# Mutating a nanobody against an ACT domain-containing protein

The target is an ACT domain-containing protein from fabids.

Target sequence, possibly a single domain: MNLVKMVLLQVTVKTLKKGFLINVLLEKNSPGMLVSVLEAFEELGLDVLDARVSCEDSFQLEAVGRESHKNDSVDAQVVKQAVLQAIKKED

Starting nanobody sequence: QVQLQESGGGLVQAGGSLRLSCAVSGITVSRYFMYWYRQAPGKQRELVAIILQSGSTIYADSAKGRFTISRDNTKNTVYLQMDNLKPEDTAVYYCNARTSYGDYWGQGTQVTVSS

The predicted pose of the binder on its target:
């Protein structure tokens, strides 16, 4: 079977009681992808509490993040757009 | 007392440009995330752009490549430069600051893009 695939990008962000659950799936592997996403989290002021990452044939990330300032400066839509922008910058 | 006041809206032909301003008092714009939202008739208010404390920017897909958020810290003012405007950009545009003290909105400025 040929491995010609359309590039799939999925980003979901679920609001938790104290933070966000962020899931990223990109059917593309890039060495700079994880760093770009983590830099986006840092600029938003999100502390990453837990993360699972796979960077082989595809980039997969599941992370739990929480605002370090304990205010409502960001919401799930803001986090999602920041992550999407970080990923698309690396394509 | 925190106040946000938008200006710069108006009528413009498709393909044209406008620059919106949000004059802010009561808080220092560089200390907070500052937002632009818009609301078209019959639609929910939607995010357009954000400028972070660092000066980094985030854009909704509808704005990316055409709109630029910026700020002038000496004037305590946030801007939205809108280029290559389309009729679907017609909306009331709102400036917003979210702080630990409250969620502050301006009155909005109308942008109308004619074909």
């Amino acid at each position: 079977m040929n491995l010609v695939k359309m590039v799939l990008l999925q980003v979901t962000v679920k609001t938790l009681k104290k933070g966000f659950l962020i899931n990223v799936l990109l059917e593309k592997n890039s060495p700079g992808m994880l760093v770009s996403v983590l830099e986006a989290f840092e600029e938003l002021g999100l502390d990453v509490l837990d993360a699972r990452v796979s960077c082989e044939d595809s980039f997969q990330l599941e992370a739990v993040g929480r605002e370090s300032h304990k205010n409502d400066s960001v919401d799930a839509q803001v986090v999602k757009q920041a992550v999407l922008q970080a990923i698309k910058k690396e394509d | 007392q925190v106040q946000l006041q938008e200006s710069g809206g108006g009528l413009v032909q498709a393909g044209g440009s406008l620059r919106l301003s949000c004059a802010v008092s009561g808080i220092t714009v560089s200390r907070y995330f500052m937002y632009w939202y818009r609301q078209a008739p019959g639609k929910q208010r939607e995010l357009v752009a954000i400028i972070l404390q660092s000066g980094s920017t985030i854009y909704a897909d509808s704005a990316k490549g055409r709109f630029t958020i910026s700020r002038d810290n000496t004037k305590n003012t946030v801007y939205l430069q809108m280029d290559n405007l389309k009729p679907e950009d017609t909306a009331v545009y709102y400036c917003n600051a979210r702080t630990s003290y409250g969620d502050y909105w301006g009155q909005g400025t109308q942008v109308t893009v004619s074909s």

Every structure and binding outcome here is a computed prediction, and none has been measured.

## Candidate 1: Q53R

If Q53R were made in the starting nanobody, binding would be expected to improve. In CDR2, Q53 has no stable partner, whereas R53 forms a salt bridge with D72 in a target loop. Arginine's length and positive charge probably suit this acidic site. The binder's S100 also gains a hydrogen bond to the backbone of target K70. This candidate becomes the reference, the design on which further mutations are made and judged.

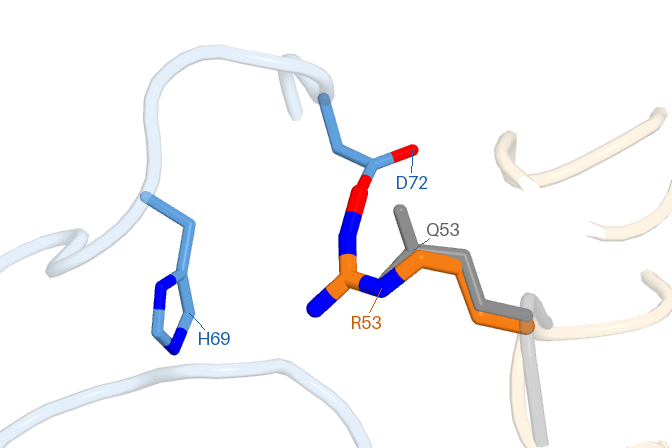
Q53R is shown near target H69 and D72, with the old side chain gray, the new one orange and target residues blue. Throughout, dashed lines are the polar contacts of just the one model drawn; the text follows the consensus of the predictions, so the two can differ.

## Candidate 2: F33I+Y35R

Our model estimates that F33I+Y35R greatly boosts binding. In CDR1, F33 lies against target L44, D72 and V74. The smaller I33 keeps only the packing on D72 and the hydrogen bond from its own backbone to that residue. R35 preserves the tyrosine's hydrogen bond to the backbone of target S73 and adds contact with target V78.

Elsewhere, binder Y32 meets target D72, binder L47 meets target Q81, and binder R53 bonds to the backbone of target L44, which loses its contact with binder L52. Replacing the two rings may let the surfaces settle together better, though neither mutation can be credited alone. Both enter the reference.

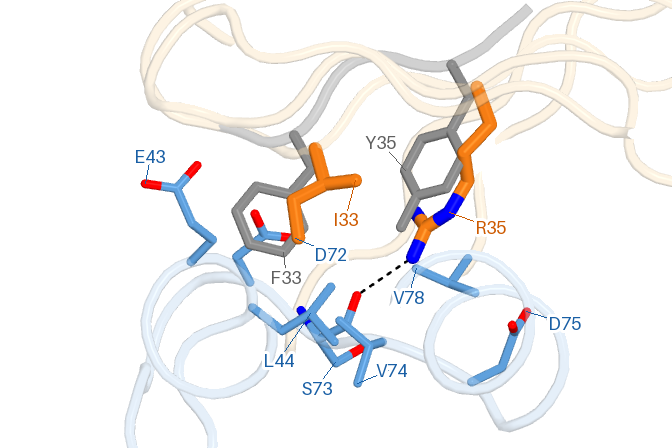
F33I+Y35R is shown with target L44, D72, S73, V74 and V78.

## Candidate 3: T99L

T99L, compared with the reference, is predicted to preserve affinity. Threonine and leucine alike only graze target N71, D72 and S73 from this CDR3 position, so the added hydrophobic bulk probably finds little to cover. Binder I33 stops packing against target D72 at no evident cost. The reference keeps T99.

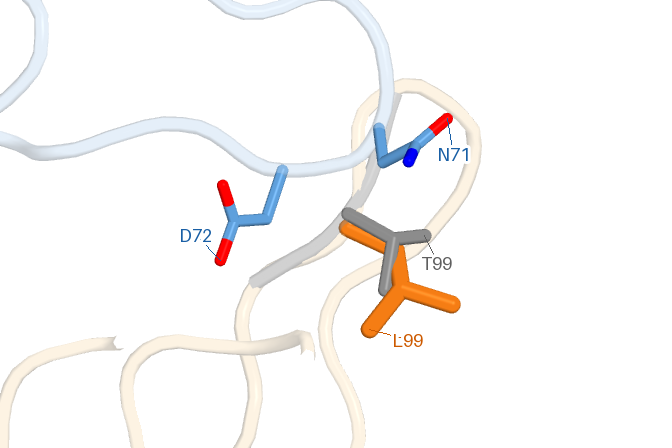
T99L is shown beside target N71 and D72.

## Candidate 4: L52P+T99A

If L52P+T99A is engineered into the binder, the target is expected to find it a far looser partner. In the reference, L52 of CDR2 rests against E43 on a target helix, while binder T99 is peripheral. The candidate cannot be placed reliably on the target, so its contacts are unknown. Proline may distort CDR2 by restricting its backbone, but a cost from alanine cannot be excluded. Neither is kept.

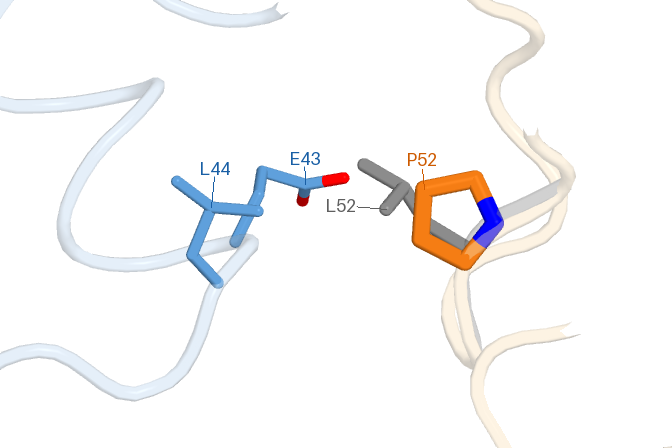
L52P is overlaid on the reference pose near target E43 and L44.

## Candidate 5: Y32L+R35F

If Y32L+R35F is applied, predicted binding falls sharply. The binder's Y32 normally lies against target N71 and D72, and its R35 bonds to the backbone of target S73 while touching V78. No dependable complex emerges for the candidate. Phenylalanine's side chain cannot make that hydrogen bond, and leucine lacks tyrosine's flat face, so either change could loosen CDR1 from the target loop. The reference stands.

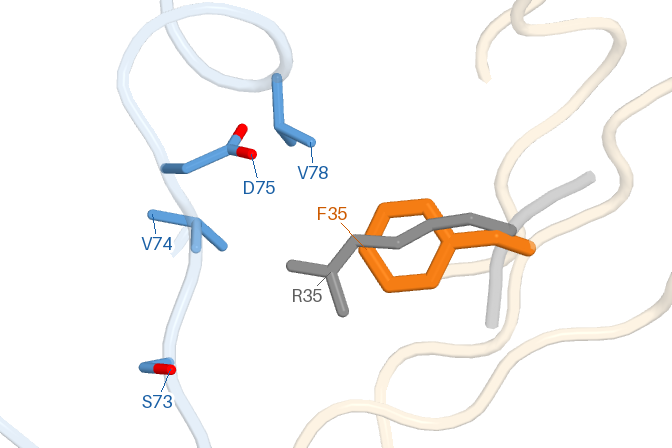
R35F is shown with target S73, V74, D75 and V78.

## Candidate 6: S56N+I58G

If S56N+I58G were made, modelled binding would be severely compromised. Within CDR2, S56 hydrogen-bonds to target E43, and I58 covers Q81, A82 and Q85 along a target helix. The new binding geometry is uncertain. Glycine removes the side chain that covers the helix, a plausible cause, although asparagine could also fit poorly. Both are dropped.

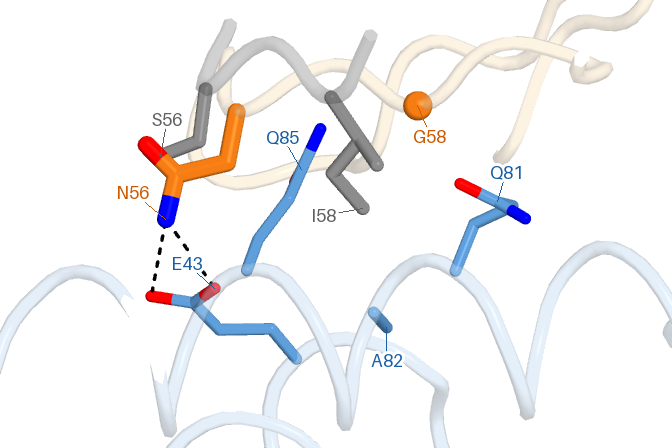
S56N+I58G is shown with target E43, Q81, A82 and Q85.

## Candidate 7: R31Y+R35S

Our model estimates that R31Y+R35S greatly diminishes binding. Binder position 31 only brushes target D72 with either side chain. S35, however, loses the arginine's contacts with target S73 and V78, probably because it is too short to reach them. Binder R53 also loses its bond to the backbone of target L44. New hydrogen bonds from the backbones of binder L47 and Y59 to target Q77 and Q81, respectively, apparently do not compensate. The reference is unchanged.

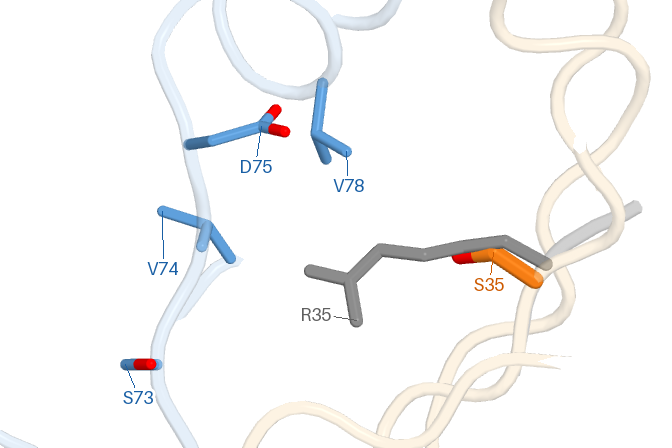
R35S is shown near target S73, V74, D75 and V78.

## Candidate 8: L52D+Y101G

L52D+Y101G, compared with the reference, is predicted to reduce affinity drastically. With no trustworthy placement of the candidate, only the old contacts offer clues. Aspartate would put a negative charge where binder L52 touches target E43, inviting repulsion. Binder Y101 has no lasting target contact, but glycine there might make CDR3 too flexible. Neither mutation is carried forward.

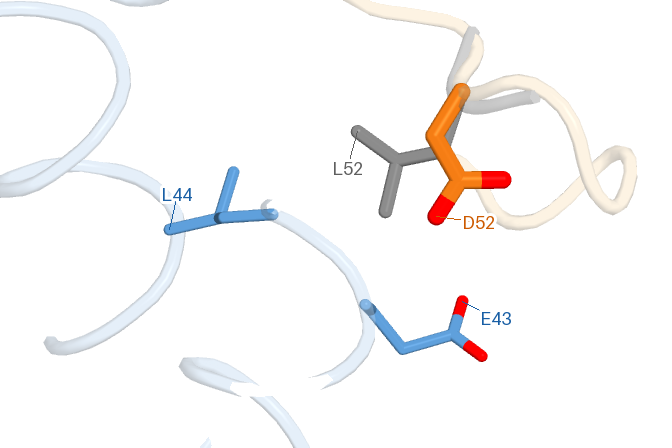
L52D is overlaid on the reference pose beside target E43 and L44.

## Candidate 9: R98L+S100W

With R98L+S100W built in, the nanobody is predicted to be a much looser partner. In the reference CDR3, R98 forms a salt bridge with target D75, and S100 bonds to the backbone of target K70. Their own backbones pair with those of target S73 and N71, respectively. The candidate's position on the target is unresolved. Leucine removes the charge and tryptophan may crowd the closely paired loops, so both are suspects. The reference stays.

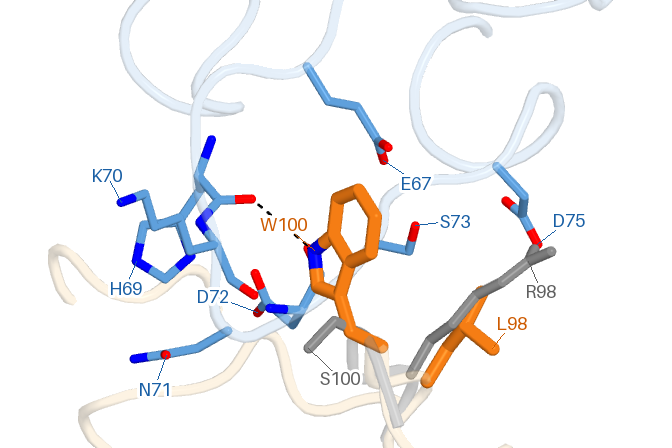
R98L+S100W is shown with target K70, N71, S73 and D75.

## Candidate 10: L52S+R98H

If L52S+R98H is applied, computed binding drops steeply. No reliable arrangement is found for the new side chains. Serine offers less surface than binder L52 to lay against target E43, while histidine, shorter than arginine and mostly uncharged, is probably a poor partner for target D75. The pair is set aside.

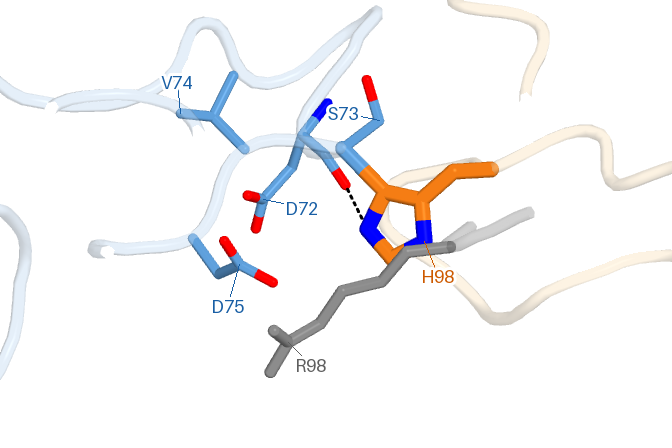
R98H is shown near target D72, S73, V74 and D75.

## Candidate 11: R98E+T99A

If R98E+T99A were made, binding would be expected to suffer badly. Glutamate reverses the charge of the binder residue facing target D75, making repulsion a likely explanation, although the complex is too uncertain to show it. Binder T99 only skims the target loop, but its change to alanine is not tested alone. Neither mutation is retained.

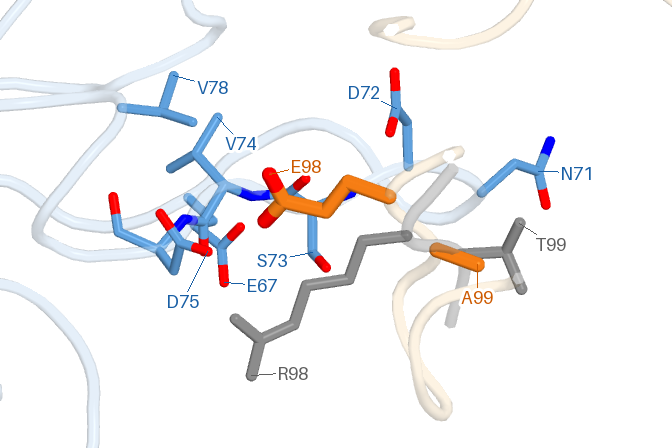
R98E+T99A is overlaid on the reference pose near target N71, D72, S73 and D75.

## Candidate 12: S56G+I58M

Our model estimates that S56G+I58M leaves binding about the same. Binder G56 gives up the hydrogen bond to target E43, while M58 covers target Q81, A82 and Q85 as isoleucine does. CDR1 shifts its contacts too: Y32 and I33 release target D72, I33 engages target S73, and the R31 backbone bonds to target N71.

Read alongside candidate 6, this suggests that a substantial hydrophobic side chain at binder position 58 matters more than the hydrogen bond from position 56. The reference is not replaced.

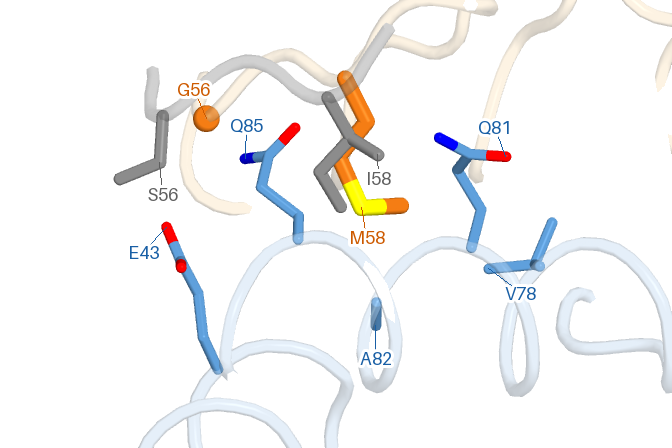
S56G+I58M is shown with target E43, Q81, A82 and Q85.

## Candidate 13: L52Y+R53W

L52Y+R53W is predicted to reduce affinity far below that of the reference. There, binder L52 touches target E43, and binder R53 bonds to the backbones of target E43 and L44, leans on H69 and pairs with D72. The candidate has no credible docked position. Tryptophan cannot supply the salt bridge, and adjacent aromatic rings may overcrowd this part of CDR2. Both are discarded.

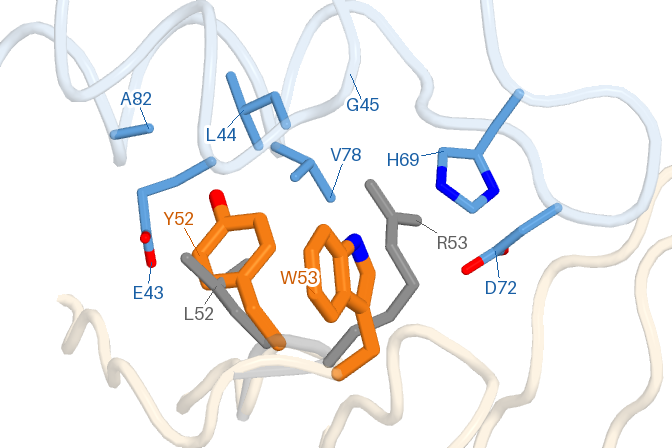
L52Y+R53W is overlaid on the reference pose with target E43, L44, H69 and D72.

## Candidate 14: Y32W+S100E

If Y32W+S100E is introduced, the target is expected to find the nanobody a looser partner. Binder W32 keeps contact with target N71 but loses D72. Binder E100 merely rests against target N71, without serine's hydrogen bonds to the K70 and N71 backbones.

Binder I33 moves from target D72 to S73 and V74, binder R35 gains a salt bridge with target D75, and binder R53 loses its bond to target L44. The lost hydrogen bonds, and an extra negative charge beside an acidic loop, may outweigh the gains. The reference holds.

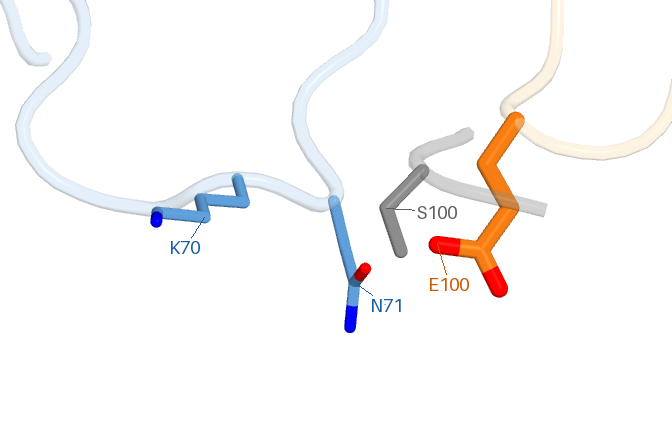
S100E is shown beside target K70 and N71.

## Candidate 15: I33R+I50Y

Applying I33R+I50Y sends predicted binding down sharply. In the reference, binder I33 sits against target D72, and I50 of CDR2 meets the hydrophobic target V78. Arginine might seem a natural match for D72, but both replacements are larger and may not fit. Without a well-defined complex, crowding remains an inference. Both isoleucines stay.

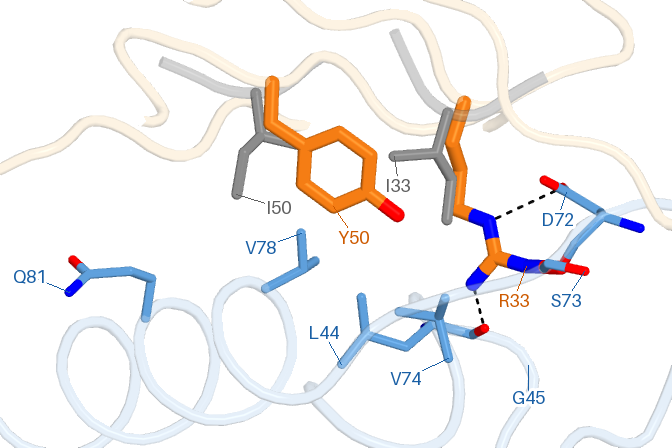
I33R+I50Y is shown with target L44, D72, V74 and V78.

## Candidate 16: I33Y+Y101M

If I33Y+Y101M were made, computed binding would be greatly weakened. The model cannot settle on how this candidate meets the target. Tyrosine restores a ring at binder position 33, beside target D72, and may be too bulky there. Binder Y101 has no persistent target contact, though its replacement could act indirectly. Neither is adopted.

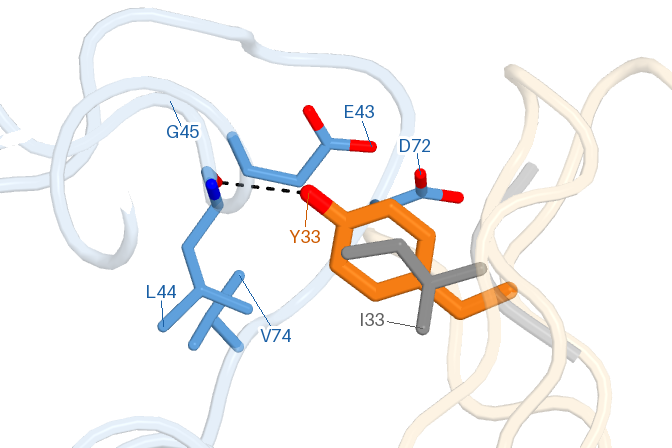
I33Y is shown near target E43, L44, D72 and V74.

## Candidate 17: Y32H+Y101V

Our model estimates that Y32H+Y101V strongly diminishes binding. Binder H32 loses tyrosine's packing against target N71 but still touches D72 and adds a hydrogen bond to it. Binder position 101 has no steady partner before or after. These modest contact changes do not explain so large a decline. The reference remains in place.

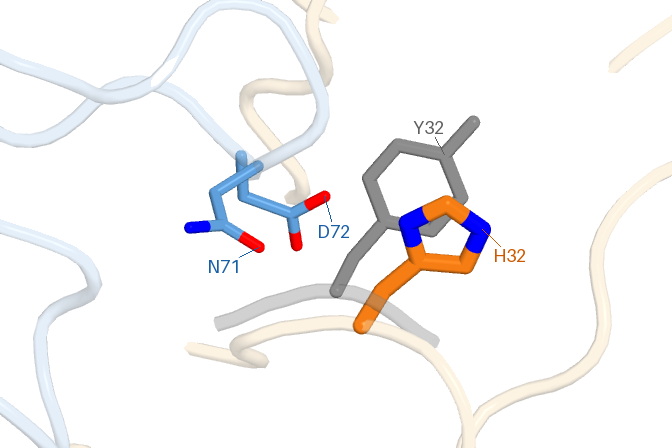
Y32H is shown beside target N71 and D72.

## Candidate 18: R98K+Y101S

R98K+Y101S, compared with the reference, is predicted to enhance affinity. Binder K98 keeps a backbone hydrogen bond to target S73 and packs against S73 and D75, though without arginine's salt bridge. Binder S101, like the tyrosine, makes no stable contact. In CDR1, Y32 and I33 let go of target D72, I33 packs and bonds with target S73, and the R31 backbone bonds to target N71.

The same CDR1 shift brings no net gain in candidate 12, so the contacts do not fully explain this outcome. Lysine may fit the loop better while keeping a positive charge, or serine may help CDR3 indirectly. Both join the reference.

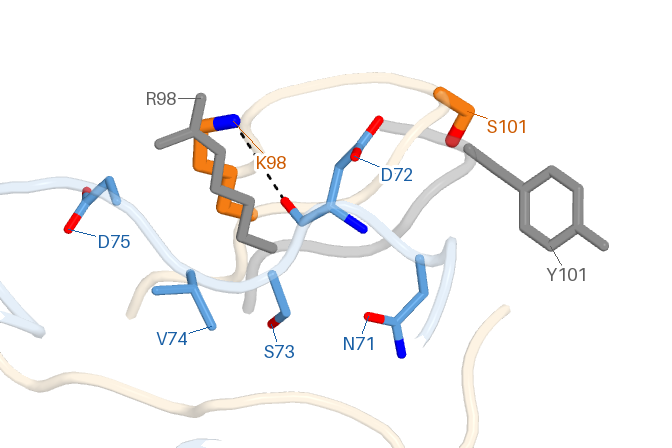
R98K+Y101S is shown with target N71, D72, S73 and D75.

## Candidate 19: I33V+T57S

If I33V+T57S is engineered in, the target is expected to find an essentially unchanged partner. Binder V33 retains the contacts with target S73 and V78 but loses V74. Binder position 57 bonds to target Q85 through its backbone, which probably explains why serine serves as well as threonine. Binder Y32 and R53 pick up contacts with target S73 and E67, respectively, and binder K98 gains a salt bridge with target D75, without net benefit. The reference is kept.

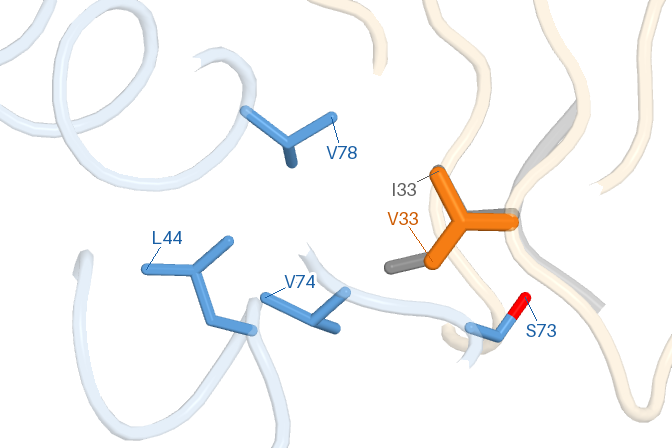
I33V is shown with target L44, S73, V74 and V78.

## What the target wants from a binder

The best design is candidate 18, which carries F33I+Y35R+Q53R+R98K+Y101S. It has a confidently modelled interface and is predicted to bind far better than the starting nanobody.

Final sequence: QVQLQESGGGLVQAGGSLRLSCAVSGITVSRYIMRWYRQAPGKQRELVAIILRSGSTIYADSAKGRFTISRDNTKNTVYLQMDNLKPEDTAVYYCNAKTSSGDYWGQGTQVTVSS

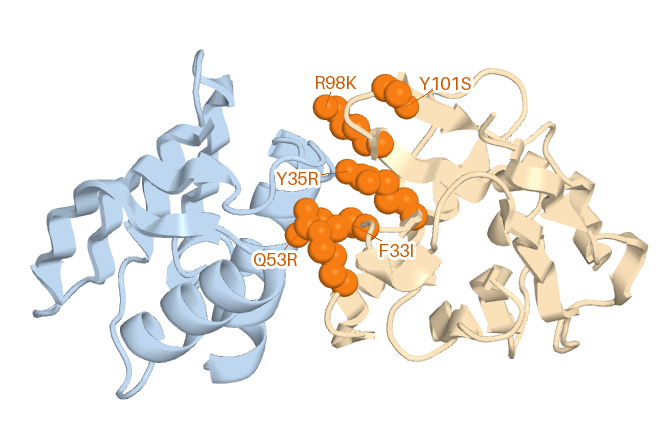
The final complex is shown with the target pale blue, the binder pale orange and side chains that differ from the start as orange spheres.

The predictions favor long, positive side chains facing the target's acidic stretch from E67 to D75. In the final design, binder R53 pairs with target E67, binder R35 pairs with target D75, and binder K98 lies against that same aspartate. Only Q53R shows its benefit in isolation. The backbones of binder R31, I33, K98 and S100 hold target N71 and S73, and the favored side chains nearby are tyrosine at 32, isoleucine or valine at 33, and a small serine at 100.

Against the target helices, the predictions favor aliphatic packing: binder I50 on target V78, binder L52 on target E43 and L44, and isoleucine or methionine at binder position 58 on target Q81, A82 and Q85. The binder's framework adds Y37 and L47 against target Q77, and D61 against target K88, though none of these is varied.

Binder positions 56, 57 and 99 tolerate some substitution. The changes to avoid, inferred from paired mutations, are acidic residues at 52, 98 or 100, new aromatic bulk at 33, 50, 52, 53 or 100, glycine at 58, proline or serine at 52, and loss of the positive charge at 35, 53 or 98.